The target is a bacterial type II toxin-antitoxin system RelE/ParE family toxin.

Target sequence: MIAIAKQEIFSRNLNVAKKYPVNLTQQAQKDLEQIFDYIAGDSVNNATNFILQLEKKVYALEDFPDRNPLIPENEFFGTDYRHLIYKKYRVVYRIAEKNVFVLRIFHGAKLLNL

Starting antibody Fv, with heavy (HC) and light (LC) chains each numbered sequentially: VH: QVQLQESGPGLVKPSETLSLTCTVSGFSISNYNWHWVRQAPGKGLEWLGVIGASGSTDYNTPFTSRLTISVDTSKNQFSLKLSSVTAADTAVYYCAREFLLALSHWGQGTLVTVSS VL: EIVLTQSPDFQSVTPKEKVTITCRASQSVGENLHWYQQKPDQSPKLLIKHVSMSLSGIPSRFSGSGSGTDFTLTINSLEAEDAATYYCQQSNSLPWTFGQGTKLEIK

Predicted structure:
């Protein structure tokens, strides 16, 4: 009871105080449109549904963005980027000054190009 | 960059057909849904209809008997024809691109006046 | 047909103040509710899609909220450049429909 009550109070206060605005770069927006175009070659309805769900995951980064893992490429780039994975796609982002900046969105079989 | 541009006569006589073309530059028309929206002077936005990548159309109820939307993929254009116009059809006409069920890009609009 | 009713129709606002515009749908539109800004003599511009998703380049003072039938556009600290007419629009069902618009002017 006491531990649950403390955690609920913490969580409620943190949620109010810790929303991180999610910002897509121009390149990340182009990445989304390229993924849409690829899937839409087969089915526009499937492309629409897929990208809508992917965007929901991207914007959900406003809550607790530091819970996703650091990317392995950080050792090569000297960075502290994180990623979210949805259906074989990687959403690569960074956290800075209580903002989330989405840098790239691409198929996980591709190399990260910054 | 993606641009949409409406073109067509700015003056149409009553009972005649209003005809407009939207030219798309910066990307292919083929995988998207394309809309027409109008705005009478001093009034709000009114959705007219949509044409999809397959050529399928849907029109707002008041226009089902008068409106035709068509696509020409070889010219990267889509078009609007509105027959039997009256003064009530005087408006700025916009073409727009649908992306993810929202109208992401709009043309600059063209005023069409219906007058004798 | 889904009717969208905005409130207020018109508001004269002092800079730096918070502005709230509401949009009520005659039936549920899920999350398929979008907000457009139209400045005088310009085309509408998509501000917020799917209730709360701000487009790239939209100032952080704009936010959207709501669900189902009741939706809100908020401008937290009005700037002079925000003088425009704002429209909500649903894409849940054909025919697509717009609200009647809310015109904001600067005092």
């Amino acid at each position: 009871m006491i531990a649950i009550a403390k955690q609920e109070i913490f969580s409620r206060n943190l949620n109010v105080a810790k929303k991180y605005p999610v910002n897509l770069t121009q390149q990340a927006q182009k990445d989304l449109e390229q993924i849409f175009d690829y899937i839409a070659g087969d089915s526009v309805n499937n492309a629409t549904n897929f990208i809508l769900q992917l965007e929901k995951k991207v914007y959900a980064l406003e809550d607790f963005p530091d819970r996703n893992p650091l990317i392995p490429e950080n050792e090569f780039f000297g960075t502290d980027y994180r990623h979210l994975i949805y259906k074989k796609y990687r959403v690569v982002y960074r956290i800075a000054e209580k903002n989330v900046f989405v840098l790239r969105i691409f198929h996980g079989a591709k190399l990260l190009n910054l | 960059q993606v641009q949409l541009q409406e073109s067509g006569p700015g003056l149409v006589k009553p009972s005649e057909t209003l005809s407009l073309t939207c030219t798309v530059s910066g990307f292919s028309i083929s995988n998207y849904n394309w809309h027409w929206v109008r705005q009478a002077p001093g009034k709000g936005l009114e959705w007219l209809g949509v044409i999809g990548a397959s050529g399928s159309t849907d029109y707002n109820t008041p226009f089902t008997s008068r409106l035709t939307i068509s696509v020409d993929t070889s010219k990267n254009q889509f078009s609007l024809k509105l027959s039997s116009v009256t003064a009530a059809d005087t408006a700025v006409y916009y073409c727009a691109r649908e992306f993810l069920l929202a109208l992401s890009h709009w043309g600059q609009g063209t005023l069409v006046t219906v007058s004798s | 047909e889904i009717v969208l009713t905005q409130s207020p129709d018109f508001q004269s606002v002092t800079p730096k103040e918070k502005v709230t515009i509401t949009c009520r749908a005659s039936q549920s539109v899920g999350e398929n509710l979008h907000w457009y800004q139209q400045k005088p003599d310009q085309s509408p511009k998509l501000l917020i899609k799917h209730v709360s998703m701000s487009l790239s380049g939209i100032p952080s003072r704009f936010s959207g909220s709501g669900s189902g039938t009741d939706f809100t556009l908020t401008i937290n600290s009005l700037e002079a450049e925000d003088a425009a007419t704002y429209y909500c629009q649903q894409s849940n069902s054909l025919p697509w429909t717009f609200g009647q618009g809310t015109k904001l002017e600067i005092k």

All structures and binding effects here are computed predictions, not experimental measurements.

Step 1 is HC L100→V in CDR-H3, where the leucine lies against target T48, I51, L52 and E55. If tested, this variant should come out far ahead of the starting design. The valine keeps target I51 and L52, and neighbouring HC F99 gains contact with target I51. A more compact hydrophobic side chain probably lets the loop settle better against this helix. The variant becomes the reference, on which further substitutions are made.

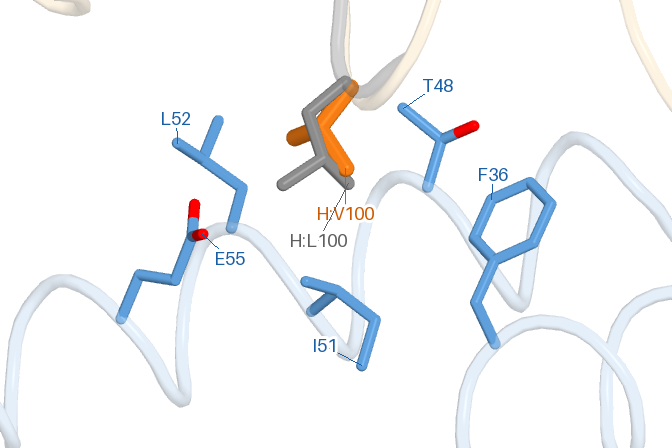
HC L100→V, with the old side chain gray, the new one orange, and target F36, T48, I51, L52 and E55 blue. Only one of the repeated predictions is pictured each time, with dashes for its possible hydrogen bonds; the text counts only contacts that most of the models share.

Step 2 is HC Y32→T/LC S56→K. The tyrosine rests on target F36 and D37 and hydrogen-bonds to D37; the serine hydrogen-bonds to the target L24 backbone. The variant's predicted grip is far looser than before. It cannot be placed reliably on the target, so its contacts are unknown. Losing the aromatic ring or crowding the serine's site could each be responsible. The reference stays.

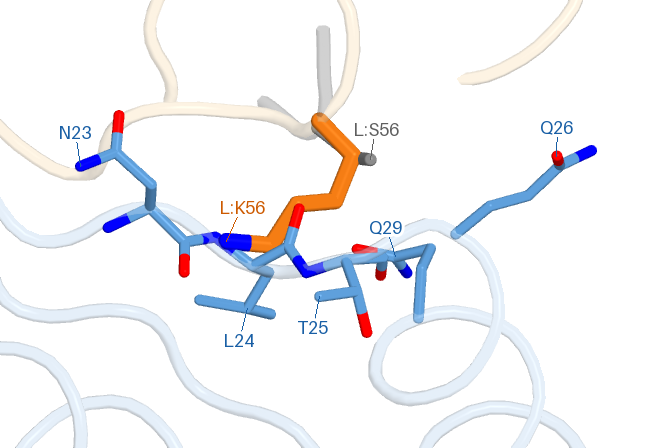
LC S56→K overlaid on the reference pose, near target L24, Q26 and Q29.

Step 3 is LC M53→L in CDR-L2, where the methionine spans target E55, K56 and Y59. The variant is computed to bind far less strongly than the reference. Leucine reaches only target Y59, suggesting that a branched side chain cannot follow the helix surface as the longer, flexible methionine does. LC M53 is retained.

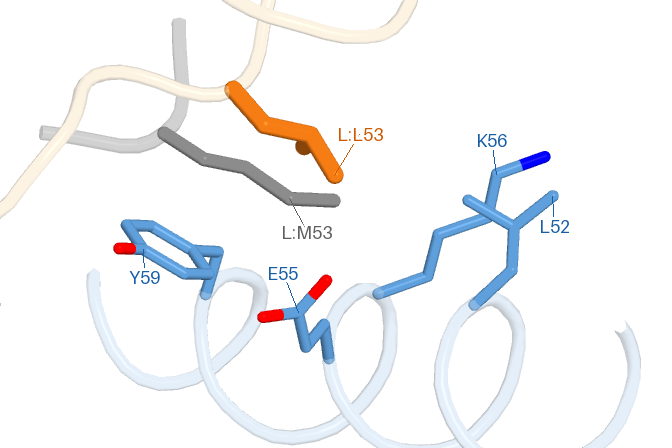
LC M53→L with target L52, E55, K56 and Y59.

Step 4 is LC H50→S, replacing a CDR-L2 histidine that leans on target L52. In a test, it should come out about level with the reference. Serine only grazes that leucine, while HC V100 picks up target F36 and HC L101 picks up target T48. These gains may offset the missing ring. The substitution is not kept.

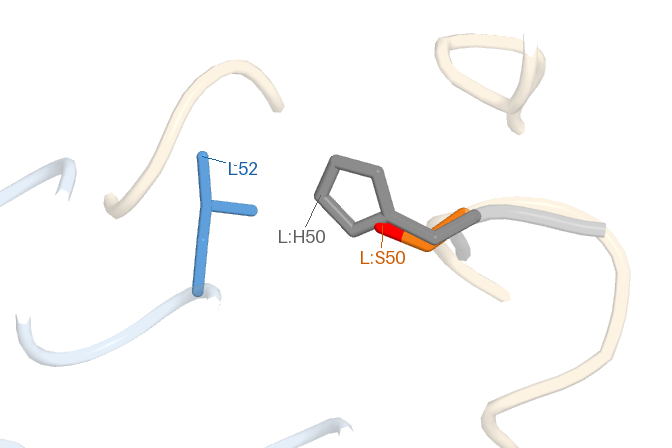
LC H50→S beside target L52.

Step 5 is LC S54→L/L55→Q in CDR-L2. The serine's backbone hydrogen-bonds to target Y59, and the old leucine has no lasting target contact. The modelled grip is tighter than before. The backbone bond persists, and LC Q55 just brushes target Y59. So small a difference does not explain the gain, and neither substitution can be credited alone. Both enter the reference.

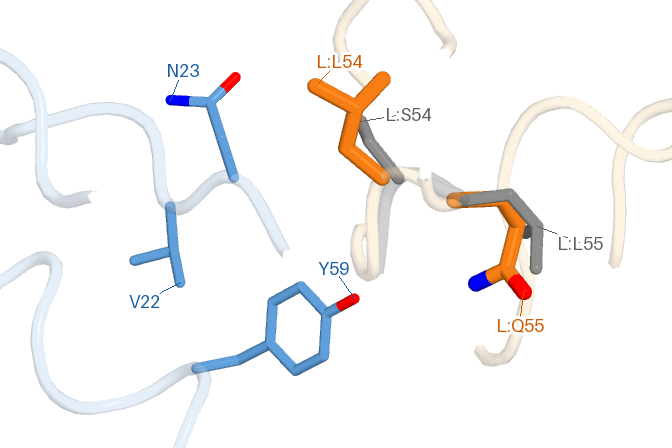
LC S54→L/L55→Q with target V22, N23 and Y59.

Step 6 is HC V100→L/LC E31→Q. The valine sits on target I51 and L52, and the CDR-L1 glutamate lightly touches target K56. The variant is predicted to bind far less strongly than the reference. Leucine again extends to target T48 and E55, and HC N31 gains target V44, but HC F99 loses target I51 and LC Q31 holds no contact. This mirrors step 1 and suggests that the leucine hinders HC F99, though removing a negative charge near target K56 may also cost something. Neither substitution is kept.

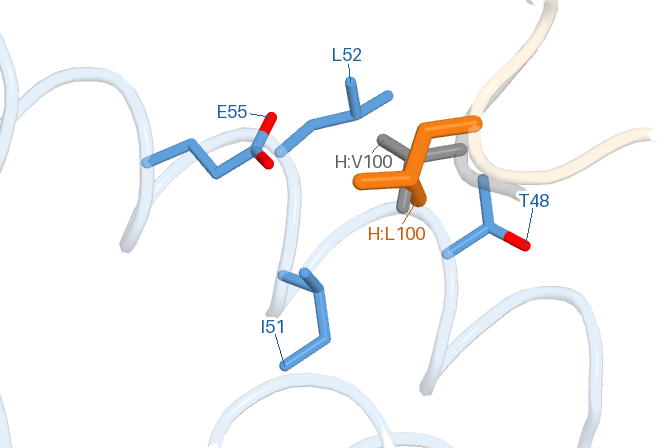
HC V100→L with target T48, I51, L52 and E55.

Step 7 is HC F99→R/LC H50→W. The phenylalanine nestles among target L32, E33, F36 and I51, and the histidine meets target L52. If tested, the pair should fall far behind the reference. No dependable bound arrangement emerges. A charge in this largely hydrophobic patch is a plausible cause, as is the bulk of tryptophan. The reference is unchanged.

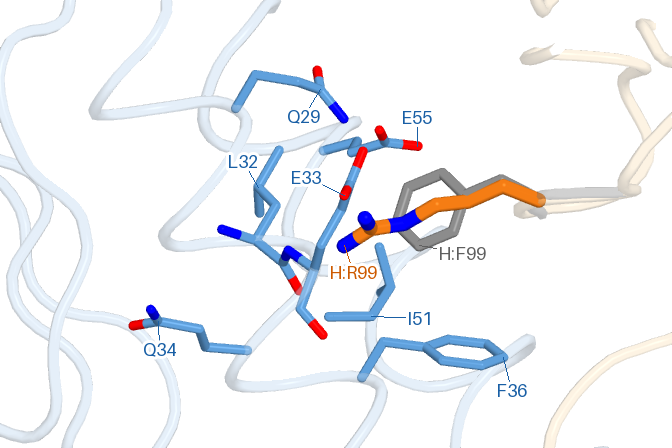
HC F99→R overlaid on the reference pose, among target L32, E33, F36 and I51.

Step 8 is HC N31→L/LC L54→M. The CDR-H1 asparagine touches target A40, and LC L54 bonds through its backbone to target Y59. The expected grip is about as tight as before. HC L31 adds target D37, LC M54 keeps the backbone bond, and HC L101 gains target T48. Meanwhile HC F27, LC S56 and LC S60 lose target D37, Q29 and P21, respectively. Gains and losses may cancel, and the reference stays.

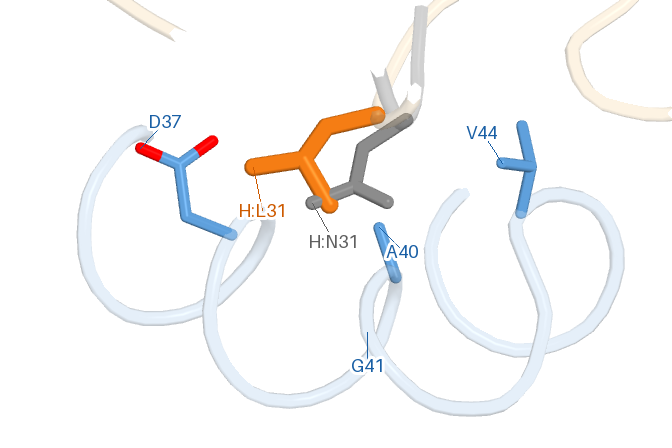
HC N31→L with target D37, A40, G41 and V44.

Step 9 is HC S30→K, at a CDR-H1 position with no stable target contact. The variant is computed to bind about as strongly as the reference. The lysine finds no partner either, probably because it lies too far from the target. It is not carried forward.

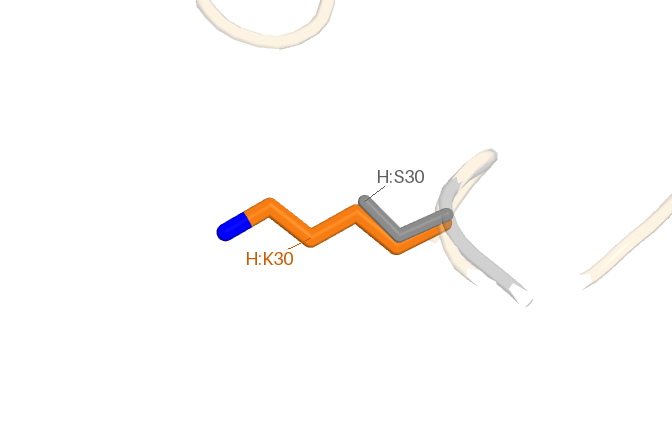
HC S30→K, with no target residue close enough to draw.

Step 10 is HC N31→Y, again replacing the asparagine on target A40. In a test, it should finish roughly level with the reference. The tyrosine covers target D37, A40 and G41. As with leucine in step 8, wider coverage of this part of the helix seems to add little. HC N31 stays.

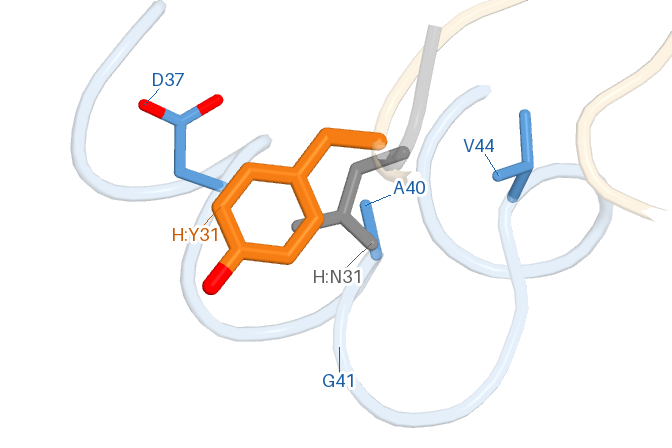
HC N31→Y with target D37, A40, G41 and V44.

Step 11 is HC V100→N/LC K49→Y. The valine contacts target I51 and L52, and the framework lysine forms a salt bridge with target E55. The predicted grip is far looser than before, and the variant's position on the target is uncertain. Asparagine brings a polar amide to a hydrophobic site, while tyrosine cannot supply the charge for the salt bridge. Either could account for the loss, and both are dropped.

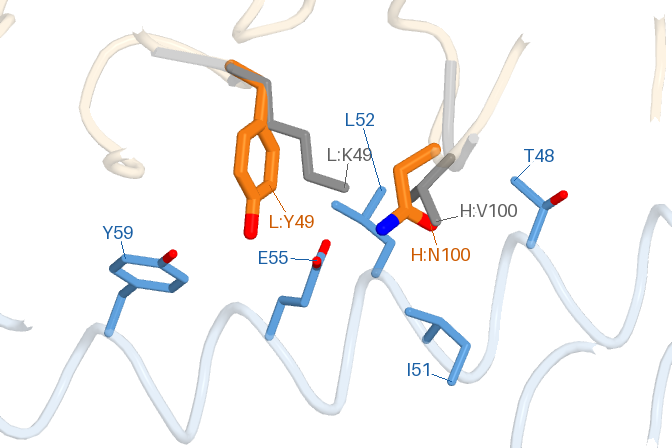
HC V100→N/LC K49→Y overlaid on the reference pose, with target I51, L52, E55 and Y59.

Step 12 is HC S30→K/G52→K, in CDR-H1 and CDR-H2. Neither old residue touches the target consistently. The variant is predicted to bind more strongly than the reference. Neither lysine makes a steady contact, and HC F27 eases away from target D37, so the contacts leave the gain unexplained. Since HC S30→K alone is neutral in step 9, HC K52 probably matters, by itself or in combination. Both lysines join the reference.

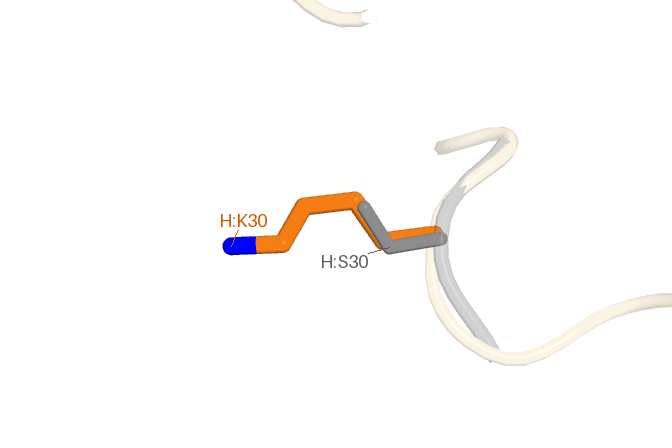
HC S30→K in the double variant, with no target residue in drawing range.

Step 13 is HC F27→G/LC L54→N. The CDR-H1 phenylalanine now only skims target D37, and the leucine has its backbone bond to target Y59. If tested, the pair should come out about even with the reference. Glycine makes no steady contact, and asparagine preserves the bond. A main-chain interaction would explain why LC position 54 accepts such different side chains. The reference stays.

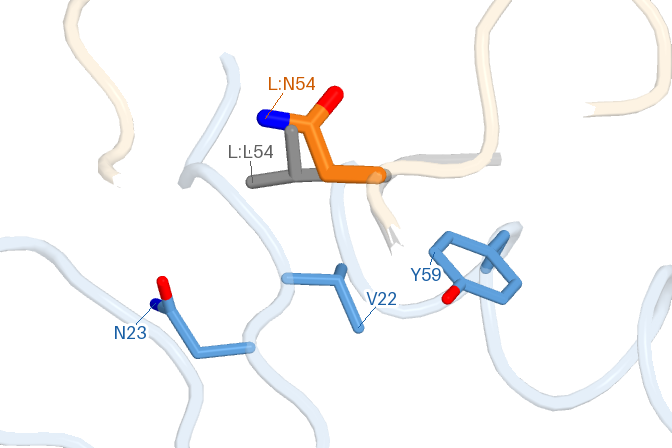
LC L54→N with target V22, N23 and Y59.

Step 14 is LC S56→H in CDR-L2. The serine touches target L24 and Q29 and hydrogen-bonds to the L24 backbone. The modelled grip is essentially no tighter or looser than before. Histidine bonds to the backbone of target L24 and Q26 and lies along T25, Q26 and Q29. The added polar interactions may only repay the cost of displacing water. LC S56 is retained.

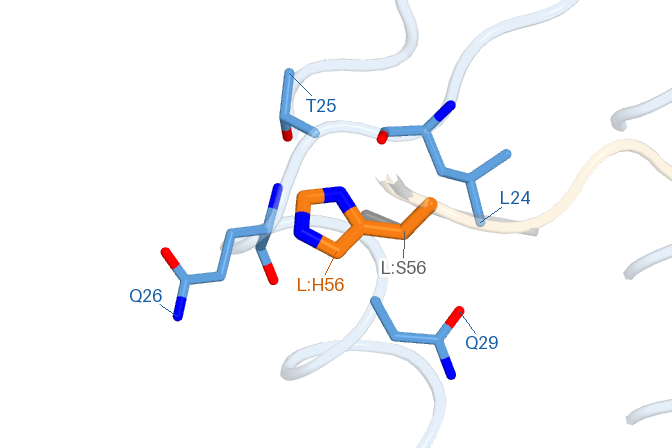
LC S56→H with target L24, T25, Q26 and Q29.

Step 15 is HC K30→S/LC V51→A, in CDR-H1 and CDR-L2, where neither old residue has a lasting target contact. The variant is expected to bind about as strongly as the reference. The new residues also stay clear of the target, consistent with HC K30 contributing little in step 12. The reference is unchanged.

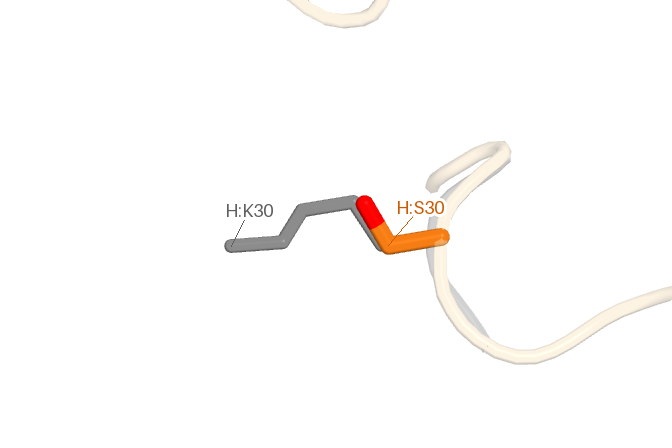
HC K30→S, with no target residue near enough to show.

The best design overall is the step 12 reference, carrying HC S30→K/G52→K/L100→V and LC S54→L/L55→Q. It is predicted to bind far more strongly than the start, and its interface is modelled with confidence.

Final sequence: VH: QVQLQESGPGLVKPSETLSLTCTVSGFSIKNYNWHWVRQAPGKGLEWLGVIKASGSTDYNTPFTSRLTISVDTSKNQFSLKLSSVTAADTAVYYCAREFVLALSHWGQGTLVTVSS VL: EIVLTQSPDFQSVTPKEKVTITCRASQSVGENLHWYQQKPDQSPKLLIKHVSMLQSGIPSRFSGSGSGTDFTLTINSLEAEDAATYYCQQSNSLPWTFGQGTKLEIK

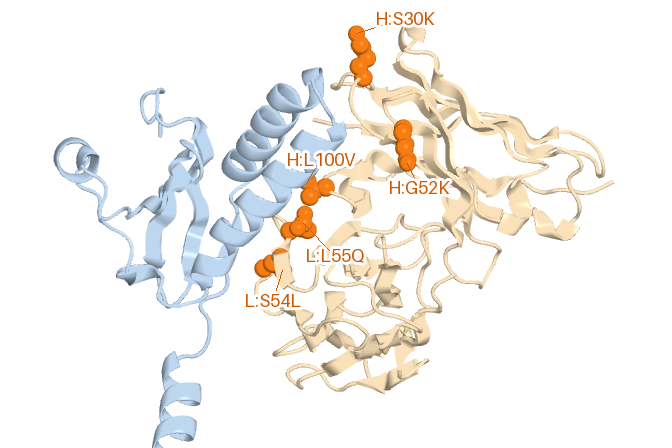
The whole final complex, with the target pale blue, the binder pale orange, and side chains that differ from the start as orange spheres.

For this target, the predictions favor a close hydrophobic fit to the helical patch around F36, I51 and L52, supplied by an aromatic HC F99 and a compact HC V100. Valine does better there than leucine despite touching fewer residues. They also favor the long, unbranched LC M53 across target E55, K56 and Y59.

Around that core, the favored design places HC Y32 on target F36 and D37 and forms salt bridges from HC R97, LC K49 and LC E31 to target E33, E55 and K56, respectively, though none of these binder residues is varied alone. LC position 56 reaches the target L24 backbone with either serine or histidine, and LC position 54 bonds to target Y59 with every side chain tried. The LC L54/Q55 and HC K30/K52 pairs are favored for reasons the contacts do not reveal, whereas larger side chains at HC position 31 bring no clear benefit.

The predictions argue against leucine at HC position 100 or LC position 53. On the evidence of paired substitutions only, they also discourage polar or charged residues at HC positions 99 and 100, tryptophan at LC position 50, lysine at LC position 56, and giving up HC Y32 or the charges of LC K49 and E31.